Target, a MoaB/Mog domain-containing protein from the FCB group: MKHQPPIEIYSIGTELLSGQIQDTNSYWMAQQIAALGGYVRRIAILDDDVDELQSVLADACTRQTRMIITTGGLGPTPDDLTVSVLASILGVDVEVDEELVQHFMKSRDIAKREDVSEGLLKMATKPVGAIAHTNPAGVAPCVQATKDETTICAIPGPPR

Starting design, a 66-residue minibinder: MMTEEEFEELVREELEEMRERIEEVLEDDDDDDDDEVEEAILPILAEAIIALVFNWWAYLYGRRRQ

Backbone model:
């Protein structure tokens, strides 16, 4: 058996569903995964909605998906729901990753921890036990976690 | 600032490196079942996707900043 793990890609954003912007992320990622010999089984666009995100992503975990990639929903606003939905699916709380906070303080030239905005703290927040991968450009990190045998990689949406 | 051609070359080089690592896993695990092969490949795929995405974002940020 020579199959690579089945992968599903979920792009998150009301603006994608309304056609205000084109979903170039999932298209580009699918091309790279295919070049690696990978197997992208599903690509879908999801609304910025807790029930939609939780229902779809939890279902993906039940279908023996080995890797789920999400793109979007990692920004600083209340409409950025990906971390909290992931924590719910994993059955864990969220936590502020203090290494991420230090990274943001250095990249944004913030001298005091108390001066870190709520939005930056939100982008430094991850599910307990998840791995945060630092983005050299200073935007939201990639968050990696595992639910049973499914690897979940949440990546930020493209810069505007 | 990276040009489009330079970015495409970077992507091609990273894909080739990651493909080689995947091929090494497939060659070394003749006795493994499918679940064990997939478990060995998953970390390589995650690393590749994250690295490629970060390079893609850096390229887009650089183009916007001129």
């Amino acid at each position: 058996m020579k199959h690579q793990p089945p992968i599903e890609i979920y792009s998150i954003g009301t603006e994608l569903l309304s056609g205000q912007i084109q979903d170039t992320n999932s298209y580009w990622m699918a091309q790279q995964i295919a070049a690696l010999g990978g197997y992208v089984r599903r690509i879908a666009i999801l609304d910025d909605d807790v029930d939609e995100l939780q229902s779809v992503l939890a279902d993906a975990c039940t279908r023996q998906t080995r890797m789920i990639i999400t793109t979007g929903g990692l920004g600083p606003t209340p409409d950025d729901l990906t971390v909290s939905v992931l924590a719910s699916i994993l059955g864990v709380d969220v936590e502020v990753d203090e290494e991420l906070v230090q990274h943001f303080m250095k990249s944004r030239d913030i001298a005091k921890r108390e001066d870190v905005s709520e939005g930056l703290l939100k982008m430094a927040t991850k599910p307990v036990g998840a791995i945060a991968h630092t983005n050299p450009a200073g935007v939201a990190p990639c968050v990696q976690a595992t639910k049973d045998e499914t690897t979940i990689c949440a990546i930020p949406g493209p810069p505007r | 600032m990276m040009t489009e051609e330079e970015f495409e070359e970077l992507v091609r080089e990273e894909l080739e490196e990651m493909r080689e690592r995947i091929e090494e896993v497939l060659e070394d695990d003749d006795d493994d079942d499918d679940d064990e092969v997939e478990e060995a490949i998953l970390p390589i795929l995650a690393e590749a996707i994250i690295a490629l995405v970060f390079n893609w974002w850096a390229y887009l940020y650089g183009r916007r900043r001129q």

The binder had two helices. The first touched the target's helical residues Trp28, Gln32, Ala35 and Leu36. The second made most of the contacts, running from target Pro5 and Arg66, over a hydrophobic patch including Met29, Ile33, Ile69 and Ile155, to the loops around Pro136 and Pro159. All structures were computed rather than measured, so every effect on binding is a prediction.

Each variant was made from the reference, meaning the best design at that point, initially the starting design. All mutations were in the binder, and target residues are identified as such.

## Variant 1

Ile22Tyr changed a residue that grazed target Leu36, and Glu39Trp one that formed a salt bridge with target Arg66. Computed binding fell sharply, and the binder could not be placed reliably. The lost charge pair or the added aromatic bulk may have been responsible.

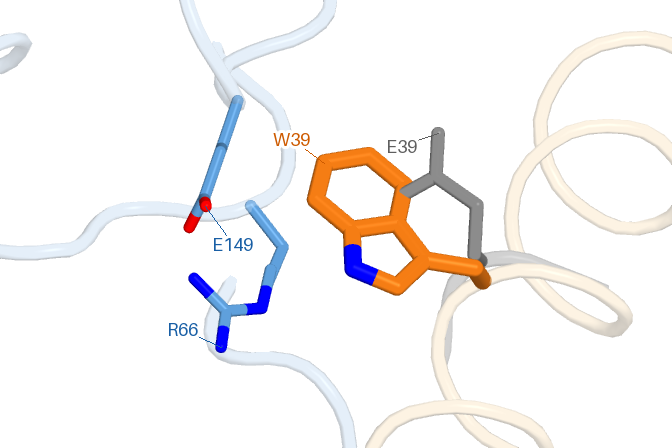
Glu39Trp beside target Arg66 and Glu149, with the old side chain gray, the new one orange and target residues blue. Each close-up shows one of several predicted models, with close polar atoms joined by dashes; some don't hold up in repeat predictions, and the text doesn't count them.

## Variant 2

Leu45Met and Ala46Trp altered neighbors in the second helix. Leu45 had rested against target Leu36, while Ala46 lightly touched target Met67, Gln144 and Cys153. The pair was expected to reduce affinity greatly. No dependable binding mode emerged, possibly because tryptophan did not fit against the target's strands.

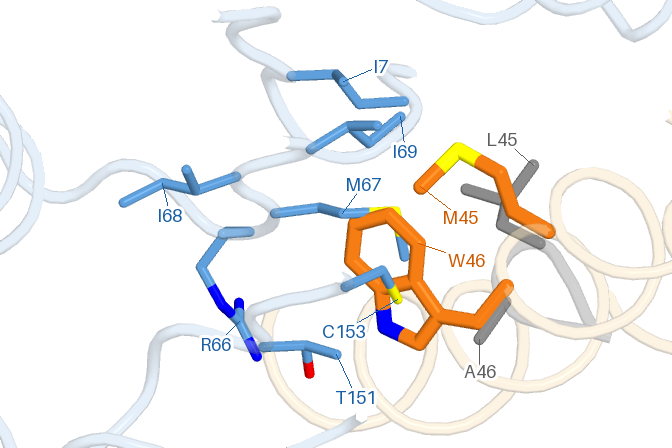
Leu45Met and Ala46Trp, overlaid on the earlier design's pose, near target Ile7, Met67, Ile69 and Cys153.

## Variant 3

Asp34Asn, at a position without stable target contact, accompanied Ala46Gly, which removed the methyl group near target Met67. Computed binding went down steeply, leaving the complex uncertain. Glycine may have destabilized the helix, although its effect was not isolated.

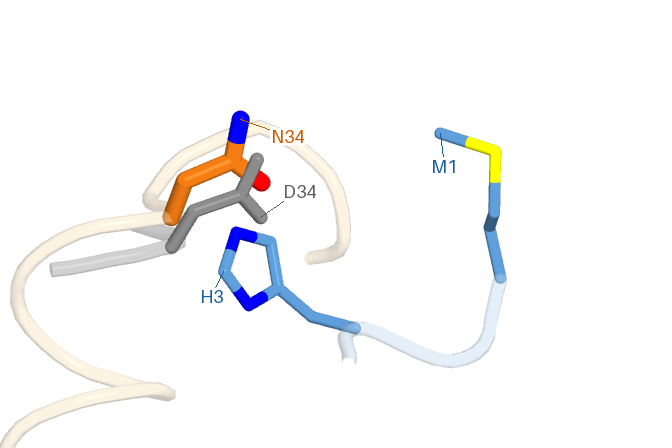
Asp34Asn with target Met1 and His3.

## Variant 4

Arg19Lys replaced a hydrogen-bond donor to the backbone of target Ala35. Phe54His changed a ring lying against target His133 through Pro136 and Cys142. Predicted affinity declined, and no reliable placement was found. The more polar histidine may have suited this surface less well.

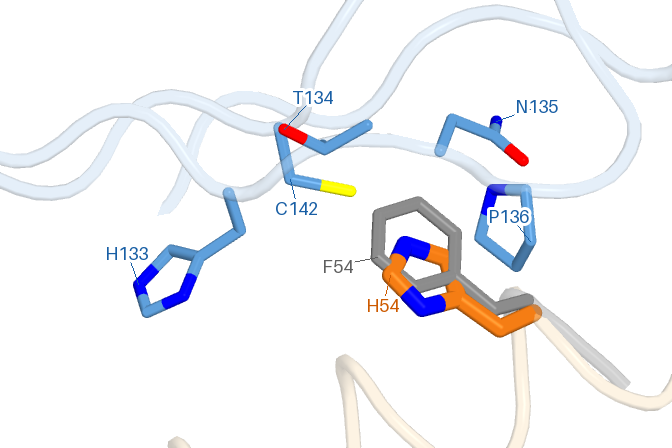
Phe54His among target His133 through Pro136 and Cys142.

## Variant 5

Leu15Phe enlarged a residue contacting target Gln32, Ala35 and Leu36, and Glu39Asp shortened the partner of target Arg66. Computed binding went down. The modeled complex was too uncertain to distinguish crowding at the target helix from a poorer salt bridge.

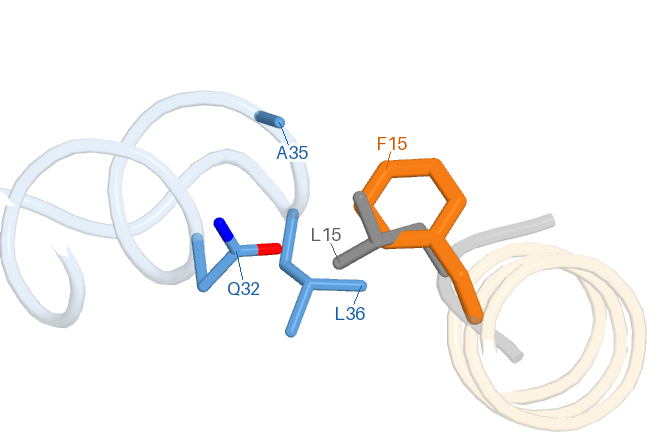
Leu15Phe beside target Gln32, Ala35 and Leu36.

## Variant 6

Glu38Asp shortened a side chain that touched target Pro5 and paired with target Arg66. Predicted affinity was essentially unchanged, and the starting design remained the reference. Aspartate lost the proline contact but kept the salt bridge, suggesting that length mattered little here.

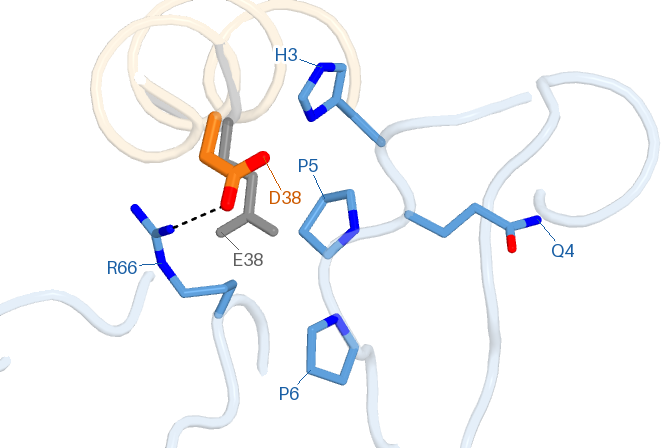
Glu38Asp with target His3 through Pro6 and Arg66.

## Variant 7

Met18Glu put a charge where methionine had brushed target Leu36, and Phe54Leu removed the ring beside target His133 through Pro136. A large drop in computed binding followed, with no trustworthy arrangement of the chains. Either charge near a hydrophobic surface or lost aromatic packing could explain it.

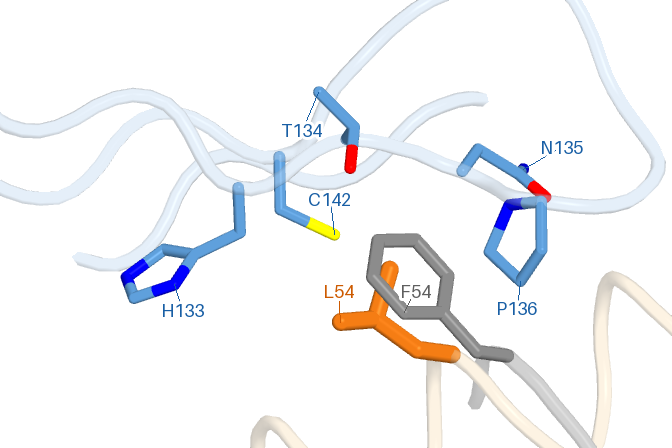
Phe54Leu against target His133 through Pro136 and Cys142.

## Variant 8

Trp57Tyr exchanged a ring that contacted target Asn25 and Pro156 through Pro159, with hydrogen bonds to the Pro156 and Gly157 backbone. The mutation was expected to enhance affinity greatly, and this variant became the reference.

Tyr57 kept the packing and the bond to target Pro156, lost the bond to Gly157, and added a hydrogen bond to Asn25 and contact with Ile155. Elsewhere, binder Phe54 reached target Pro156, while binder Leu60 left target Pro159. The smaller ring and its hydroxyl probably fitted this partly polar site better.

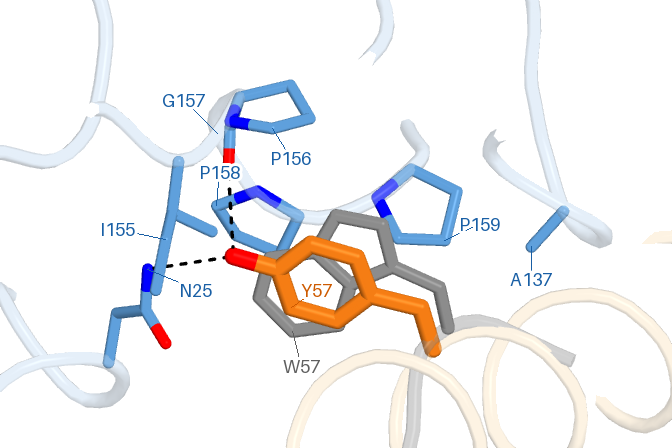
Trp57Tyr with target Asn25, Ala137 and Ile155 through Pro159.

## Variant 9

Leu45Ala trimmed the side chain resting on target Leu36. This alone lowered computed binding sharply. The binder no longer had a well-defined position, suggesting that the interface depended on hydrophobic bulk here.

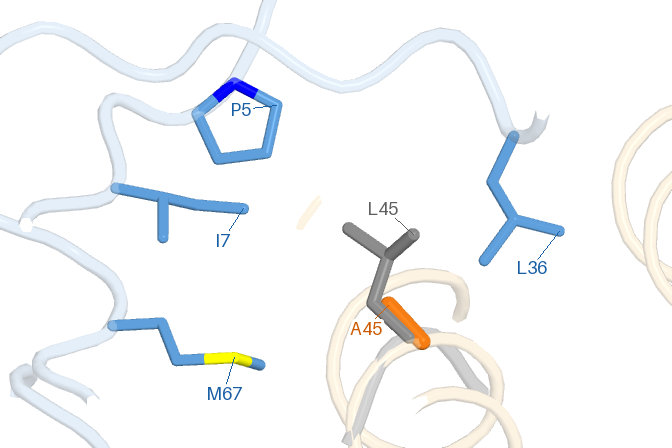
Leu45Ala amid target Pro5, Ile7, Leu36 and Met67.

## Variant 10

Arg19Trp replaced an arginine that, in this reference, lay against target Leu36. It was expected to reduce affinity. Tryptophan kept that contact, and binder Ile22 and Leu52 gained packing with target Leu36 and Gln32, respectively, so the contacts did not explain the decline.

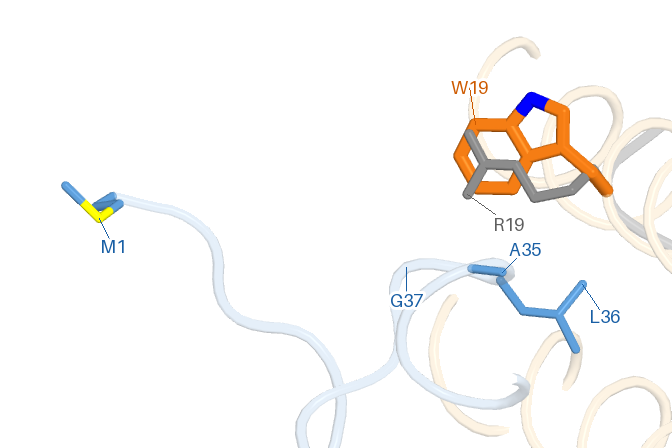
Arg19Trp near target Met1, Ala35, Leu36 and Gly37.

## Variant 11

Ile22Phe and Leu26Ile changed first-helix residues in marginal contact with target Leu36 and His3, respectively. Computed binding decreased. Phe22 settled against target Leu36, Ile26 against target Met1 and His3, and Leu45 against target Met67. This extra packing offered no clear reason for the loss.

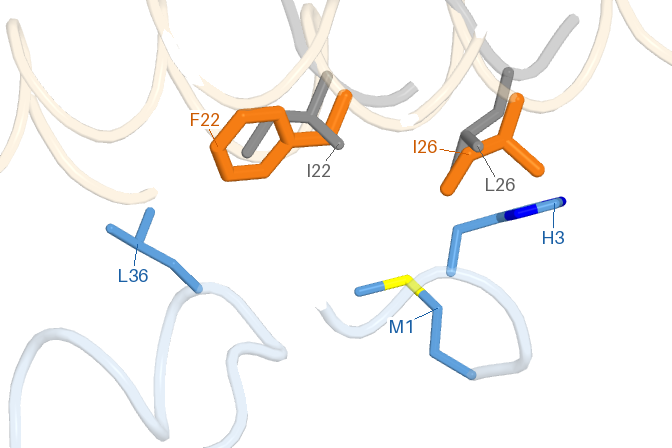
Ile22Phe and Leu26Ile with target Met1, His3 and Leu36.

## Variant 12

Leu42Thr altered a contact with target Pro5 and Arg66, and Trp56Tyr one with target Asn25 and Trp28. Computed binding went up, and both mutations joined Tyr57 in the reference.

Of those target partners, Thr42 retained only Arg66 and Tyr56 only Trp28. Binder Asp35 gained a salt bridge and a backbone hydrogen bond to target Arg66. Leu45 reached target Pro5, while Ile49 lost target Ile69. The smaller threonine may have helped the arginine meet Asp35, but neither mutation was tested alone.

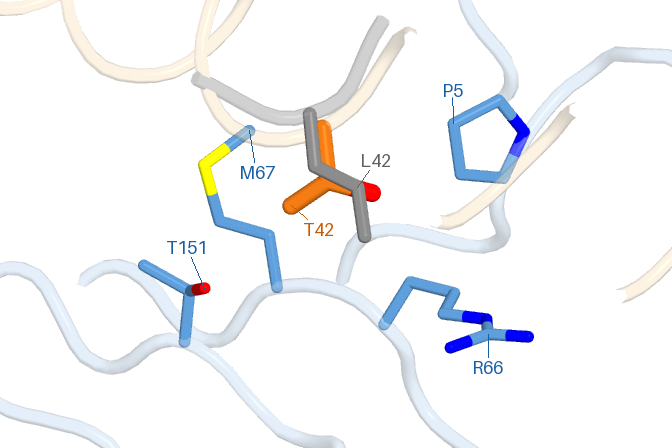
Leu42Thr beside target Pro5, Arg66, Met67 and Thr151.

## Variant 13

Pro43Lys changed a second-helix residue with no persistent target contact. Arg64Leu replaced one that touched target Arg160 and hydrogen-bonded to its backbone. Together they were expected to enhance affinity, and both were carried forward.

Leu64 lay against target Pro159 and Arg160, and Ile49 gained target Met29 and Ile69. The Asp35 backbone bond and the contact of Leu45 with target Pro5 disappeared. Removing proline may have steadied the helix, while leucine may have supplied nonpolar packing without a like charge beside target Arg160.

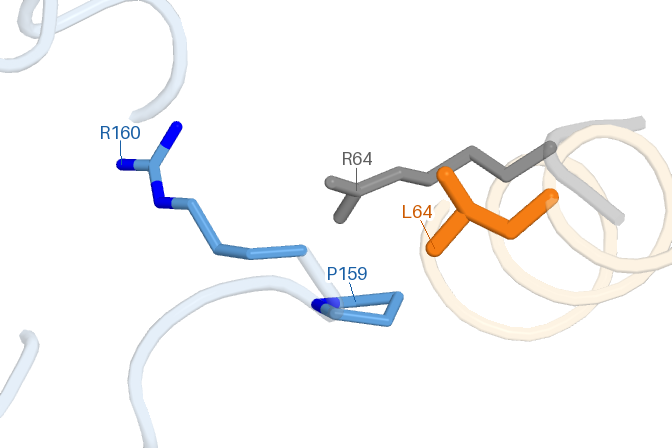
Arg64Leu with target Pro159 and Arg160.

## Variant 14

Arg21Gln, at a position lacking steady contact, was paired with Tyr61Lys, where the ring had touched target Pro159. Computed binding held level, and neither was retained. Lys61 contacted target Ala137 and Pro159, its aliphatic stem perhaps substituting for the ring.

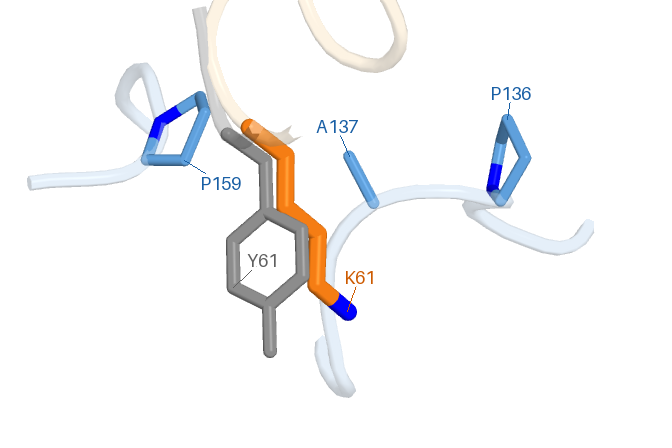
Tyr61Lys near target Pro136, Ala137 and Pro159.

## Variant 15

Arg19Gln was combined with Tyr61Lys. Arg19 had bonded to the target Ala35 backbone and touched Leu36, while Tyr61 had met target Pro159. No appreciable change in affinity was predicted, so the reference stood. Gln19 preserved both interactions and Lys61 again reached target Ala137 and Pro159, which probably made them adequate substitutes.

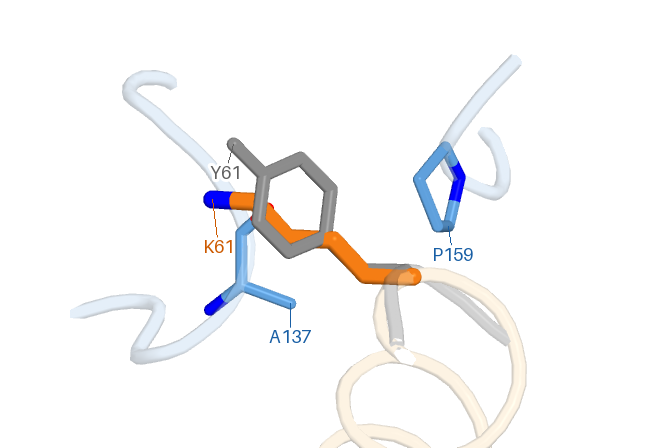
Tyr61Lys beside target Ala137 and Pro159.

## Variant 16

Glu39Lys reversed a charge that now only skimmed target Arg66, and Leu60Arg replaced a contact with target Pro159. Computed binding went down. Lys39 formed a salt bridge with target Glu149, but Arg60 merely grazed target Thr24.

Binder Leu15, Tyr57 and Leu64 lost target Ala35, Ile155 and Arg160, respectively, while Met18 and Tyr61 gained target Leu36 and Pro158. The new charge pair apparently did not offset the disturbed packing.

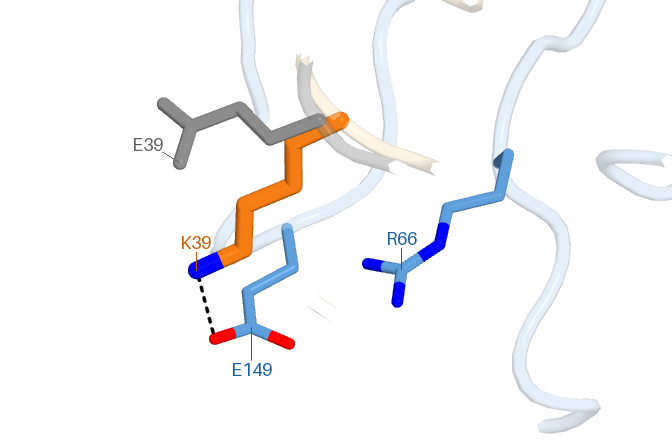
Glu39Lys with target Arg66 and Glu149.

## Variant 17

Leu45Ile and Tyr61Lys changed residues resting on target Leu36 and Pro159, respectively. Predicted affinity stayed about the same, and the reference was kept. Ile45 shifted to target Ile7, Ala46 gained target Met67, and Lys61 touched target Ala137 and Pro159. Isoleucine plausibly preserved the bulk that alanine had lacked.

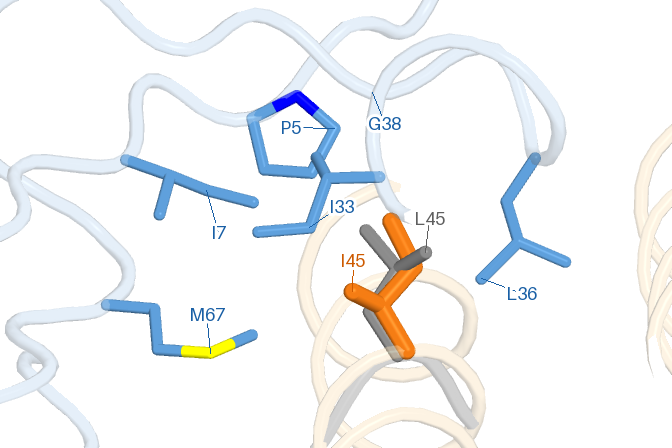
Leu45Ile among target Pro5, Ile7, Ile33, Leu36 and Met67.

## Variant 18

Leu26Ile and Val37Ile both altered residues adjoining target His3. Computed binding scarcely moved, and neither was adopted. Both isoleucines kept that contact, and Asp35 regained its backbone bond to target Arg66. This edge of the site seemed tolerant of similar aliphatic side chains.

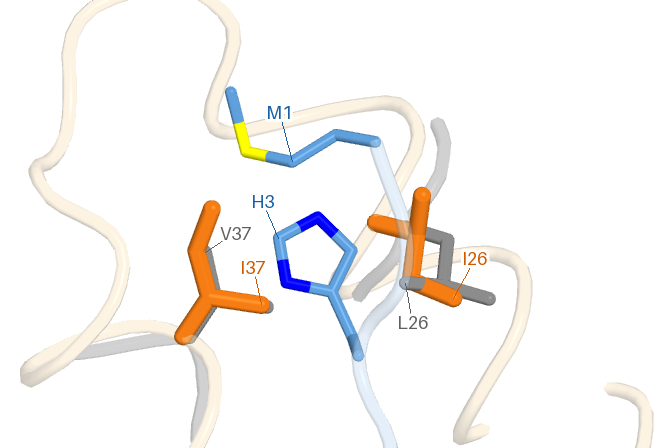
Leu26Ile and Val37Ile near target Met1 and His3.

## Variant 19

Arg19Gln alone replaced the partner of target Ala35 and Leu36. It was expected to leave affinity much as it was, and was not retained. Glutamine lost the Leu36 packing but kept the backbone hydrogen bond, suggesting that a positive charge was unnecessary.

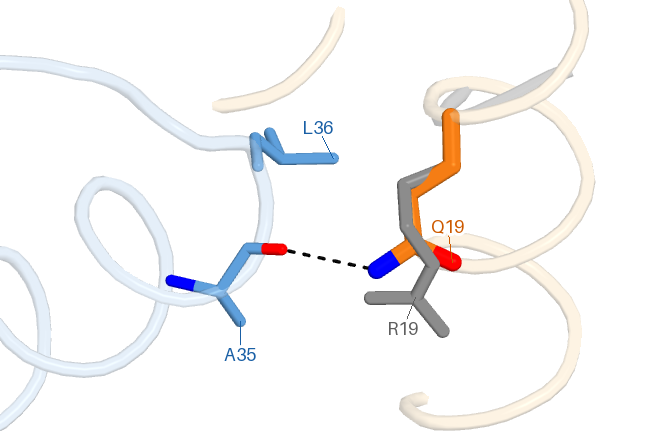
Arg19Gln beside target Ala35 and Leu36.

## Final design and target preferences

The best design was variant 13, carrying Leu42Thr, Pro43Lys, Trp56Tyr, Trp57Tyr and Arg64Leu. Its computed binding was far above that of the starting design, and its interface was modeled with confidence.

Final sequence: MMTEEEFEELVREELEEMRERIEEVLEDDDDDDDDEVEEAITKILAEAIIALVFNYYAYLYGRLRQ

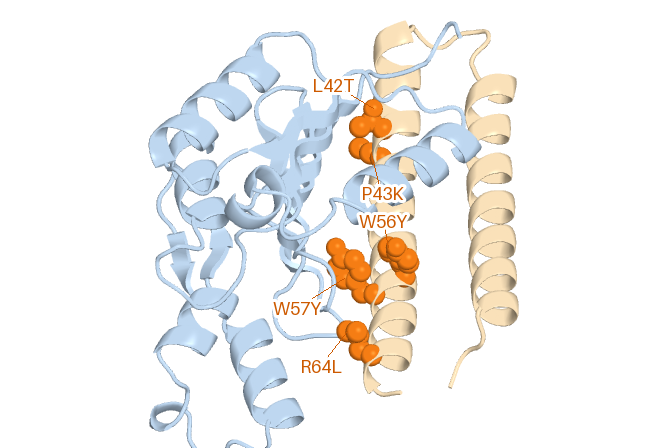
The final complex, with the target pale blue, the binder pale orange and side chains that differ from the start as orange spheres.

The predictions favored an interface carried by the binder's second helix. The clearest preferences were tyrosine at 57, bonding to target Asn25 and the Pro156 backbone, and a bulky aliphatic residue at 45. Binder Ile49, Ile50, Leu52 and Val53 supplied hydrophobic packing but were never varied. Paired mutations gave less direct support for keeping Leu15, Ala46, Phe54 and Leu60, and for adopting Thr42 with Tyr56 and Lys43 with Leu64. Acidic residues at 35 and 38 complemented target Arg66. Position 19 accepted arginine or glutamine, and 61 tyrosine or lysine.

The predictions disfavored alanine at 45 and tryptophan at 19. They also disfavored pairs that placed aromatics at 22, put tryptophan or glycine at 46, or replaced Glu39 or Phe54. Added bulk or extra contacts did not by themselves raise computed binding.